Substitutions in a nanobody designed against a BrnT family toxin

The target was a BrnT family toxin from Polynucleobacter tropicus, or possibly one domain of it, with this sequence: MDFEWDLAKSNACRNSRNFDFAYVIAIFVDPTLLVEHDQRWDYGEERFRALGIVEGKVYVVVFTRRDKAIRIISARRANGMEVKRYEKNSSSQR

The starting binder was a nanobody of 113 residues: QVQLQESGGGLVQAGGSLRLSCAASGNISSINSMGWYRQAPGKEREFVAAIHIGWLENYADSVKGRFTISRDNAKNTVYLQMNSLKPEDTAVYYCASNNGDYWGQGTQVTVSS

Predicted structure:
């Protein structure tokens, strides 16, 4: 699974949120990953949201597909409602 | 409401291959992901593989390189190609949608040594 991103966006994320895209892509190996369409705006391409866990914390990663690669668009910590949705999804697999 | 029907289970020798199928029907527009879980006698159900919208695939470490998940959107069917099967792969395999919102009834896979 190959990843790509705009380095400037990853650096901005690190400066403002204390993690970069290289760290957060670990969510894509989370067996309880939750993936949804990102329908908030017309971006001219299909975008998706992934909710997953890294080191006990839930993240939201917006991505799109570019040929064989996953292009990371943005990343942030999940808010309380998103954590609850992730946790409900995770527990239904047991 | 979504209904899931598994097929393709059976008895196979170690080193062999099987292909499982999971056909989805009902309100299929609500399905963002489909996957496979397995449960051996006396053990907790465990994740095997999932395929999501956005062409994402996840695999449990124990099956990476041996199992391949795929989807035929025209048939609303997900497949699990299981190669290089081992006795420890013996389990009931369950298809699930949206990480456990809906489950199939399961199909038995038995790998003999």
């Amino acid at each position: 699974m190959d990843f790509e991103w705009d380095l400037a966006k990853s650096n901005a994320c690190r400066n403002s949120r204390n993690f970069d895209f290289a760290y957060v892509i670990a969510i894509f190996v989370d067996p309880t990953l939750l993936v949804e369409h990102d329908q908030r705006w017309d971006y001219g391409e299909e975008r998706f949201r992934a909710l997953g866990i890294v080191e006990g914390k839930v993240y939201v990663v917006v991505f799109t597909r570019r040929d064989k690669a996953i292009r990371i668009i943005s990343a942030r910590r999940a808010n309380g409602m998103e954590v609850k949705r992730y946790e409900k999804n995770s527990s239904s697999q047991r | 409401q979504v209904q899931l029907q598994e097929s393709g289970g059976g008895l196979v020798q170690a080193g062999g291959s099987l292909r499982l199928s999971c056909a989805a029907s009902g309100n299929i527009s609500s399905i963002n992901s489909m996957g496979w879980y397995r449960q051996a006698p006396g053990k907790e159900r465990e994740f095997v593989a999932a395929i999501h919208i956005g062409w994402l695939e996840n695999y449990a470490d124990s099956v990476k390189g041996r199992f391949t998940i795929s989807r035929d959107n025209a048939k609303n069917t997900v497949y699990l190609q299981m190669n290089s099967l081992k006795p420890e792969d013996t389990a009931v395999y369950y298809c699930a949608s949206n990480n456990g919102d809906y489950w199939g009834q399961g199909t038995q896979v038995t790998v003999s040594s």

Residues are numbered sequentially along each chain, without an antibody numbering scheme. Every structure and effect on binding described here is a presumably reasonable estimate from a structure prediction model, and none was measured.

The site on the target comprised helical F28 and V29, the loop from D30 to L33, the strand from L34 to H37, further strand residues F48, F63, R65 and I70, and the C-terminal helix and tail. The nanobody's CDR2 lay against the strands and F28, while CDR3 reached the target's L33 and C-terminal region. N32 in CDR1 hydrogen-bonded to the backbone of target V35, and framework F47 rested on target P31. In each round, a script made one or two substitutions in the incumbent, the best nanobody so far.

Round 1 combined W55Q in CDR2 with D101E in CDR3. W55 had packed against target R65 and hydrogen-bonded to it through its own backbone, whereas D101 had no lasting contact with the target. The variant ranked better and became the incumbent. Q55 preserved both interactions, so the indole ring was apparently dispensable, and E101 remained off the target. Nearby, the binder's G54 lost its backbone hydrogen bond to R65, and its N58 switched from the backbone of target F28 to that of D30. The gain could not be assigned to either substitution alone.

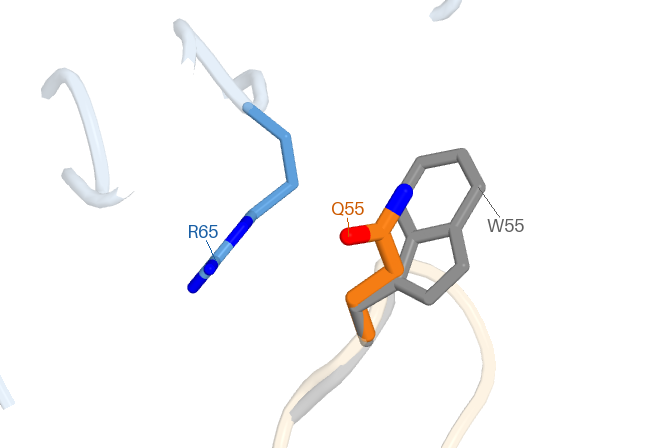
W55Q beside target R65, with the old side chain in gray, the new one in orange and target residues in blue. In every panel, a dashed line is a polar contact in that particular model; the text goes by what most predictions agree on, which may be fewer bonds.

Round 2 tested N32L in CDR1, where the asparagine now only grazed target V35, E36 and H37. The calculation disfavored the change. Leucine merely brushed V35, although the binder's H52 gained packing on target L33. A hydrophobic side chain that found so little to cover was probably a poor exchange for a polar one.

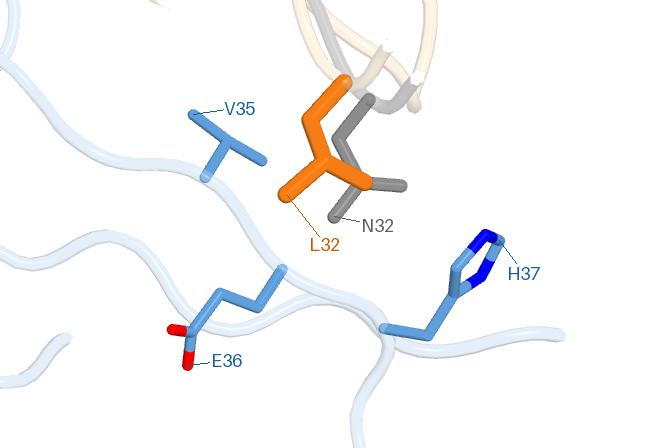
N32L with target V35, E36 and H37.

Round 3 introduced N99D in CDR3. N99 had hydrogen-bonded to target N89 and the backbone of L33, and had packed against N89 and Q93. The variant was far inferior by the score, and the model could not place it reliably on the target. Aspartate has nearly the shape of asparagine, but it is negatively charged and its side chain cannot donate a hydrogen bond. The site may therefore have required a donor.

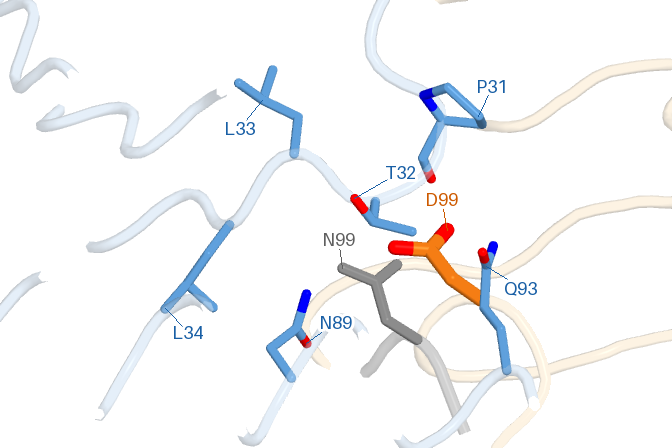
N99D with target P31, T32, L33, L34, N89 and Q93.

In round 4, the substitution was G54Y in CDR2, at a glycine in light contact with target F48, F63 and R65. A much weaker binder was expected, and no dependable pose emerged. The loop plausibly passed too close to the target to admit a ring, or needed a backbone conformation that glycine adopts most easily.

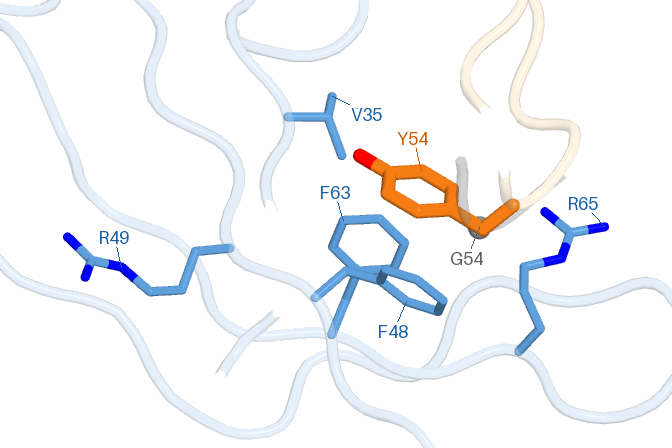
G54Y, laid onto the earlier design's pose, with target V35, F48, R49, F63 and R65.

Round 5 paired I53Q with G54H. I53 had packed on target V35, E36, H37 and F48, next to the lightly touching G54. The pair ranked far worse and left the binding geometry uncertain. Glutamine put a polar group where a compact hydrocarbon had fitted, and histidine again placed a ring at position 54. Either could have been responsible.

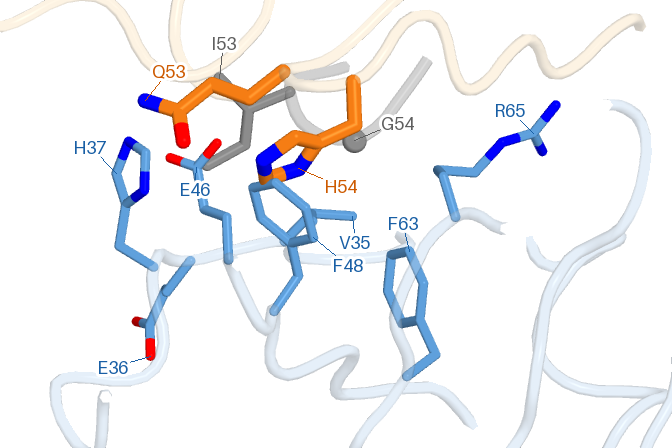
I53Q and G54H, laid onto the earlier design's pose, with target V35, E36, H37, E46, F48, F63 and R65.

Round 6 made G100D in CDR3, where the glycine just reached target S92. The result was inferior by the score. Aspartate formed no persistent contact with the target, so it probably restricted the loop's backbone while offering nothing in return.

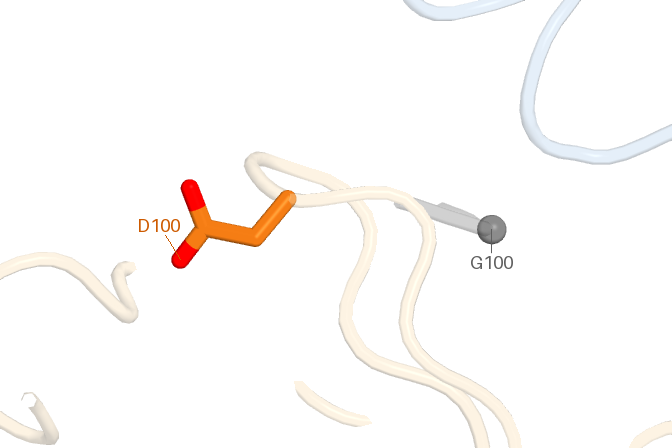
G100D, with the old binder laid onto the new pose and no target residue close enough to be drawn.

Round 7 tried G100I at the same glycine beside target S92. This variant ranked worse than the incumbent. Isoleucine packed on target S92 and Q93, but a hydrogen bond from framework R45 to the backbone of target R94 disappeared. With both a charged and a hydrophobic residue disfavored, the likelier explanation was that the loop benefited from glycine's small size or flexibility.

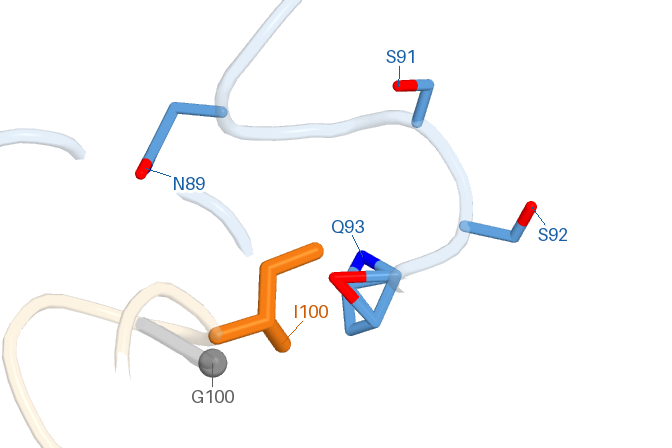
G100I with target N89, S91, S92 and Q93.

Round 8 examined N99R, replacing the asparagine that linked the backbone of target L33 with N89 and Q93. The variant was expected to be a stronger binder, and it became the incumbent. R99 hydrogen-bonded to the backbones of target T32 and Y86 and packed along T32, L34, N89 and S90. Arginine carries several hydrogen-bond donors at the end of a long chain, which seemingly let it bridge the target's loop and C-terminal helix. This agreed with the poor result for aspartate.

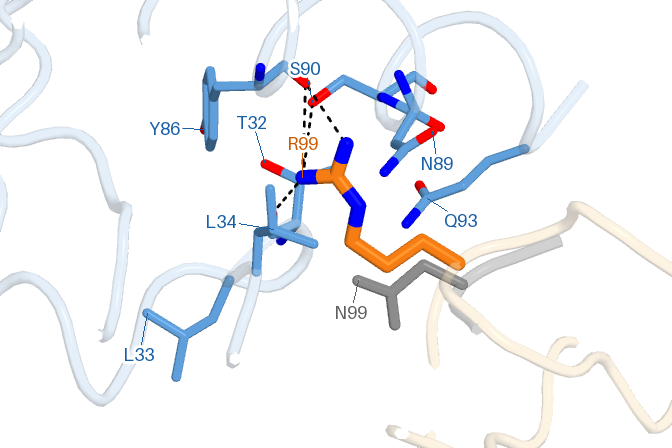
N99R with target T32, L33, L34, Y86, N89, S90 and Q93.

Round 9 joined N58S in CDR2 to G100A in CDR3. N58 had hydrogen-bonded to the backbone of target D30, and G100 now grazed target Q93. The calculation strongly disfavored the combination. The shorter S58 bonded to the backbone of target F28 instead, while A100 made no stable contact. Loss of the glycine was a plausible cause, given the earlier rounds, but its effect could not be separated from that of serine.

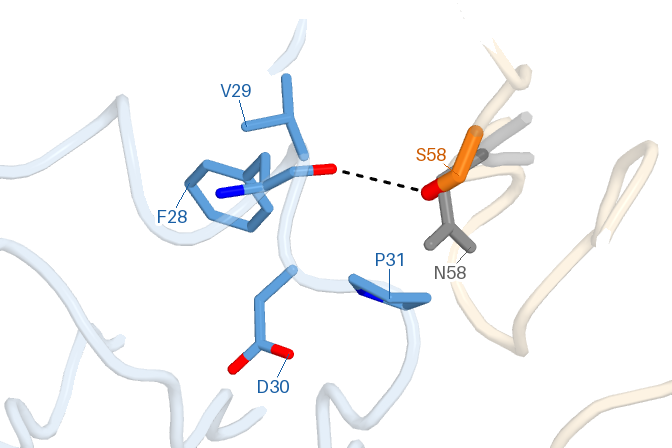
N58S with target F28, V29, D30 and P31.

In round 10, I53W accompanied N58L. The original residues had supplied, respectively, packing on target V35, E36, H37 and F48 and the hydrogen bond to target D30. The variant ranked far below the incumbent and had no trustworthy pose. Tryptophan may have been too bulky, and leucine's side chain could not form a hydrogen bond, but their separate costs remained unknown.

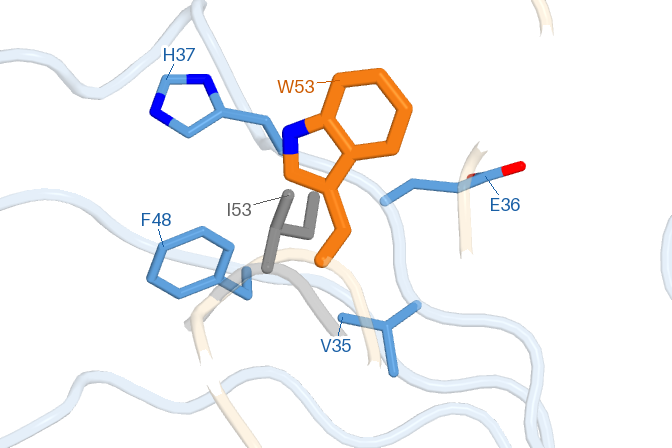
I53W with target V35, E36, H37 and F48.

Round 11 tested G100V alone, at the glycine that skimmed target Q93. The design was predicted to bind much more weakly. Valine packed on Q93, and the binder's L56 gained contact with target M1, so the new contacts did not explain the decline. Valine branches close to the backbone and limits its conformations, which again suggested that this loop needed glycine's freedom.

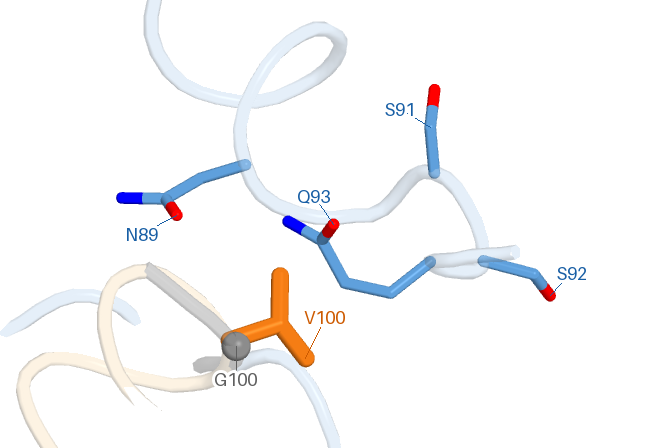
G100V with target N89, S91, S92 and Q93.

Round 12 brought together N32D and I53D. N32 had lightly touched target V35, E36 and H37, while I53 packed on those residues and F48. The variant was greatly inferior by the score, and its position on the target could not be established. Two carboxylates near target E36 could have caused repulsion, and the hydrophobic side chain at 53 was also gone. Neither substitution was tested alone.

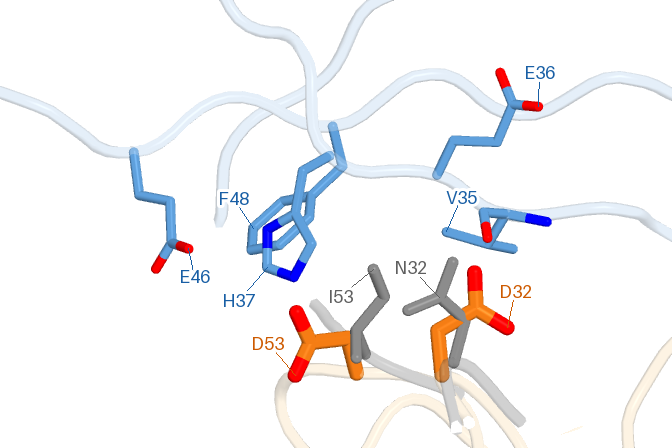
I53D and N32D, laid onto the earlier design's pose, with target V35, E36, H37, E46 and F48.

Round 13 made R99L, at the arginine that bonded to the backbones of target T32 and Y86 and lay along T32, L34, N89 and S90. It ranked far worse. Leucine packed only on target Q93 and reproduced none of those interactions. Taken together, the variants at 99 suggested that a hydrogen-bond donor was needed and that a long one served best.

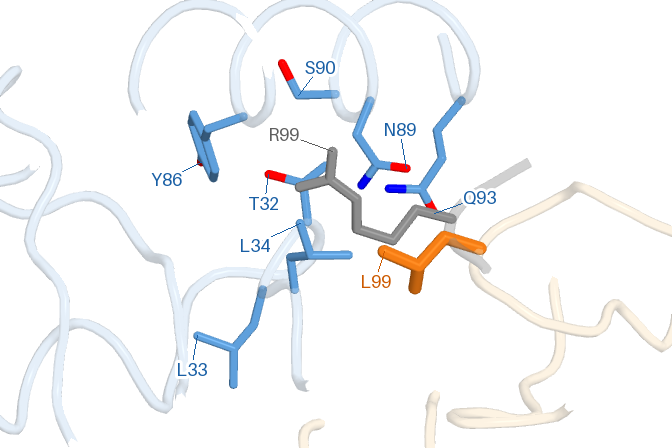
R99L with target T32, L33, L34, Y86, N89, S90 and Q93.

Round 14 introduced L56V in CDR2, where leucine sat on the hydrophobic patch formed by target F28, F63 and I70. The calculation favored this variant, which became the incumbent. Valine kept the contacts with both phenylalanines but no longer packed on I70. The contacts alone did not account for the improvement, though a shorter, less flexible side chain may have settled more easily against the rings.

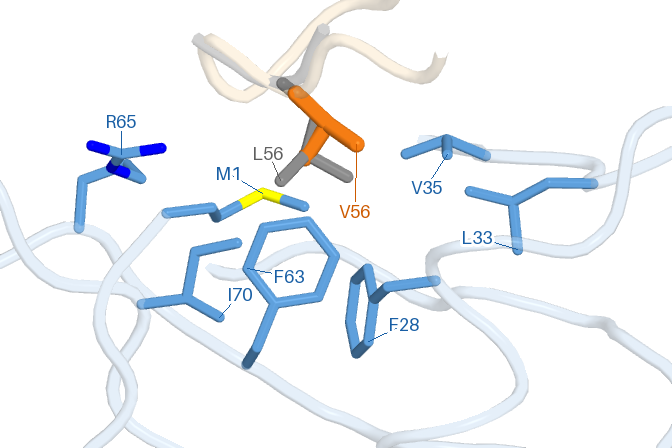
L56V with target M1, F28, L33, V35, F63, R65 and I70.

Round 15 examined N98Y in CDR3, at an asparagine in marginal contact with target N89. The variant was expected to be a much weaker binder. Y98 packed on target L34 and N89 and made a backbone hydrogen bond to Q93, and the binder's N32 regained its bond to the backbone of target V35. However, neighboring R99 lost its hydrogen bond to target T32 and its packing on T32 and L34. The ring probably displaced the arginine from more valuable interactions.

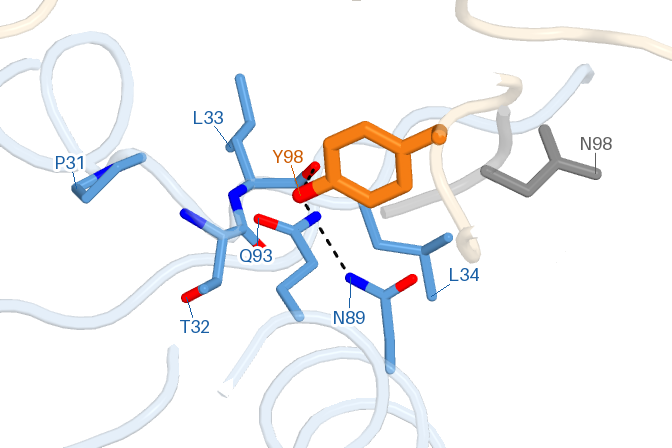
N98Y with target P31, T32, L33, L34, N89 and Q93.

In round 16, I53Y replaced the isoleucine resting on target V35, E36, H37 and F48. The design was far inferior by the score. Tyrosine touched the same residues, but the binder's Q55 lost its packing on target R65. The larger side chain may have shifted CDR2, consistent with a site that suited a compact hydrophobic residue.

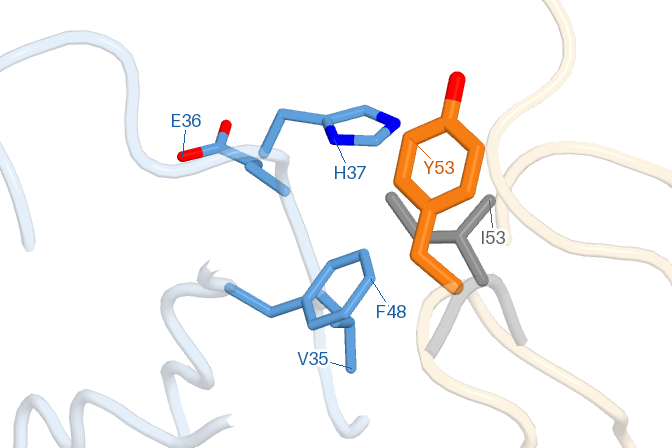
I53Y with target V35, E36, H37 and F48.

The best design overall was the incumbent from round 14, carrying W55Q, L56V, N99R and D101E. It ranked far better than the starting nanobody, and its interface was predicted with confidence. Its sequence was: QVQLQESGGGLVQAGGSLRLSCAASGNISSINSMGWYRQAPGKEREFVAAIHIGQVENYADSVKGRFTISRDNAKNTVYLQMNSLKPEDTAVYYCASNRGEYWGQGTQVTVSS

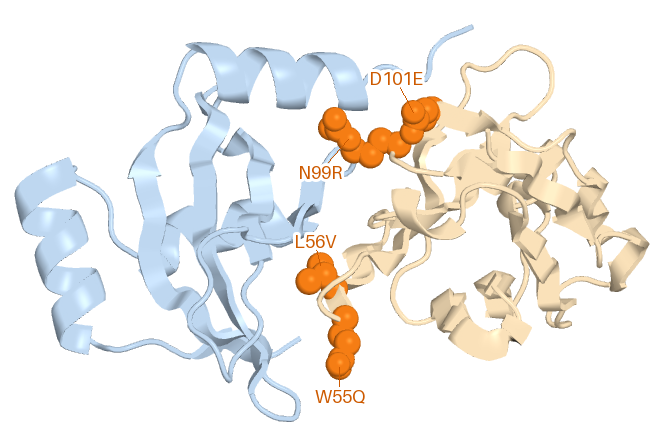
The final complex, with the target in pale blue, the binder in pale orange and the side chains that differ from the start as orange spheres.

The predictions favored a binder that fitted CDR2 closely against the target's strands. This called for compact hydrophobic side chains, with I53 on target V35, E36, H37 and F48, and V56 on target F28 and F63. Around them, the binder's H52 packed on target L33 and V35, Q55 held target R65, and N58 bonded to the backbone of target D30. In CDR3, the calculation preferred the long donor R99, reaching the backbones of target T32 and Y86. Framework F47 and W103 added packing on target P31 and S92, respectively.

The predictions argued for keeping glycine at binder positions 54 and 100, and against aromatic rings at 53 or 98, aspartate or leucine at 99, and leucine at 32. Polar or acidic residues at 53 and replacements of N58 also fared poorly, although these were tested only alongside other substitutions. New contacts were no guarantee of a better rank, particularly when they came at the expense of those made by R99.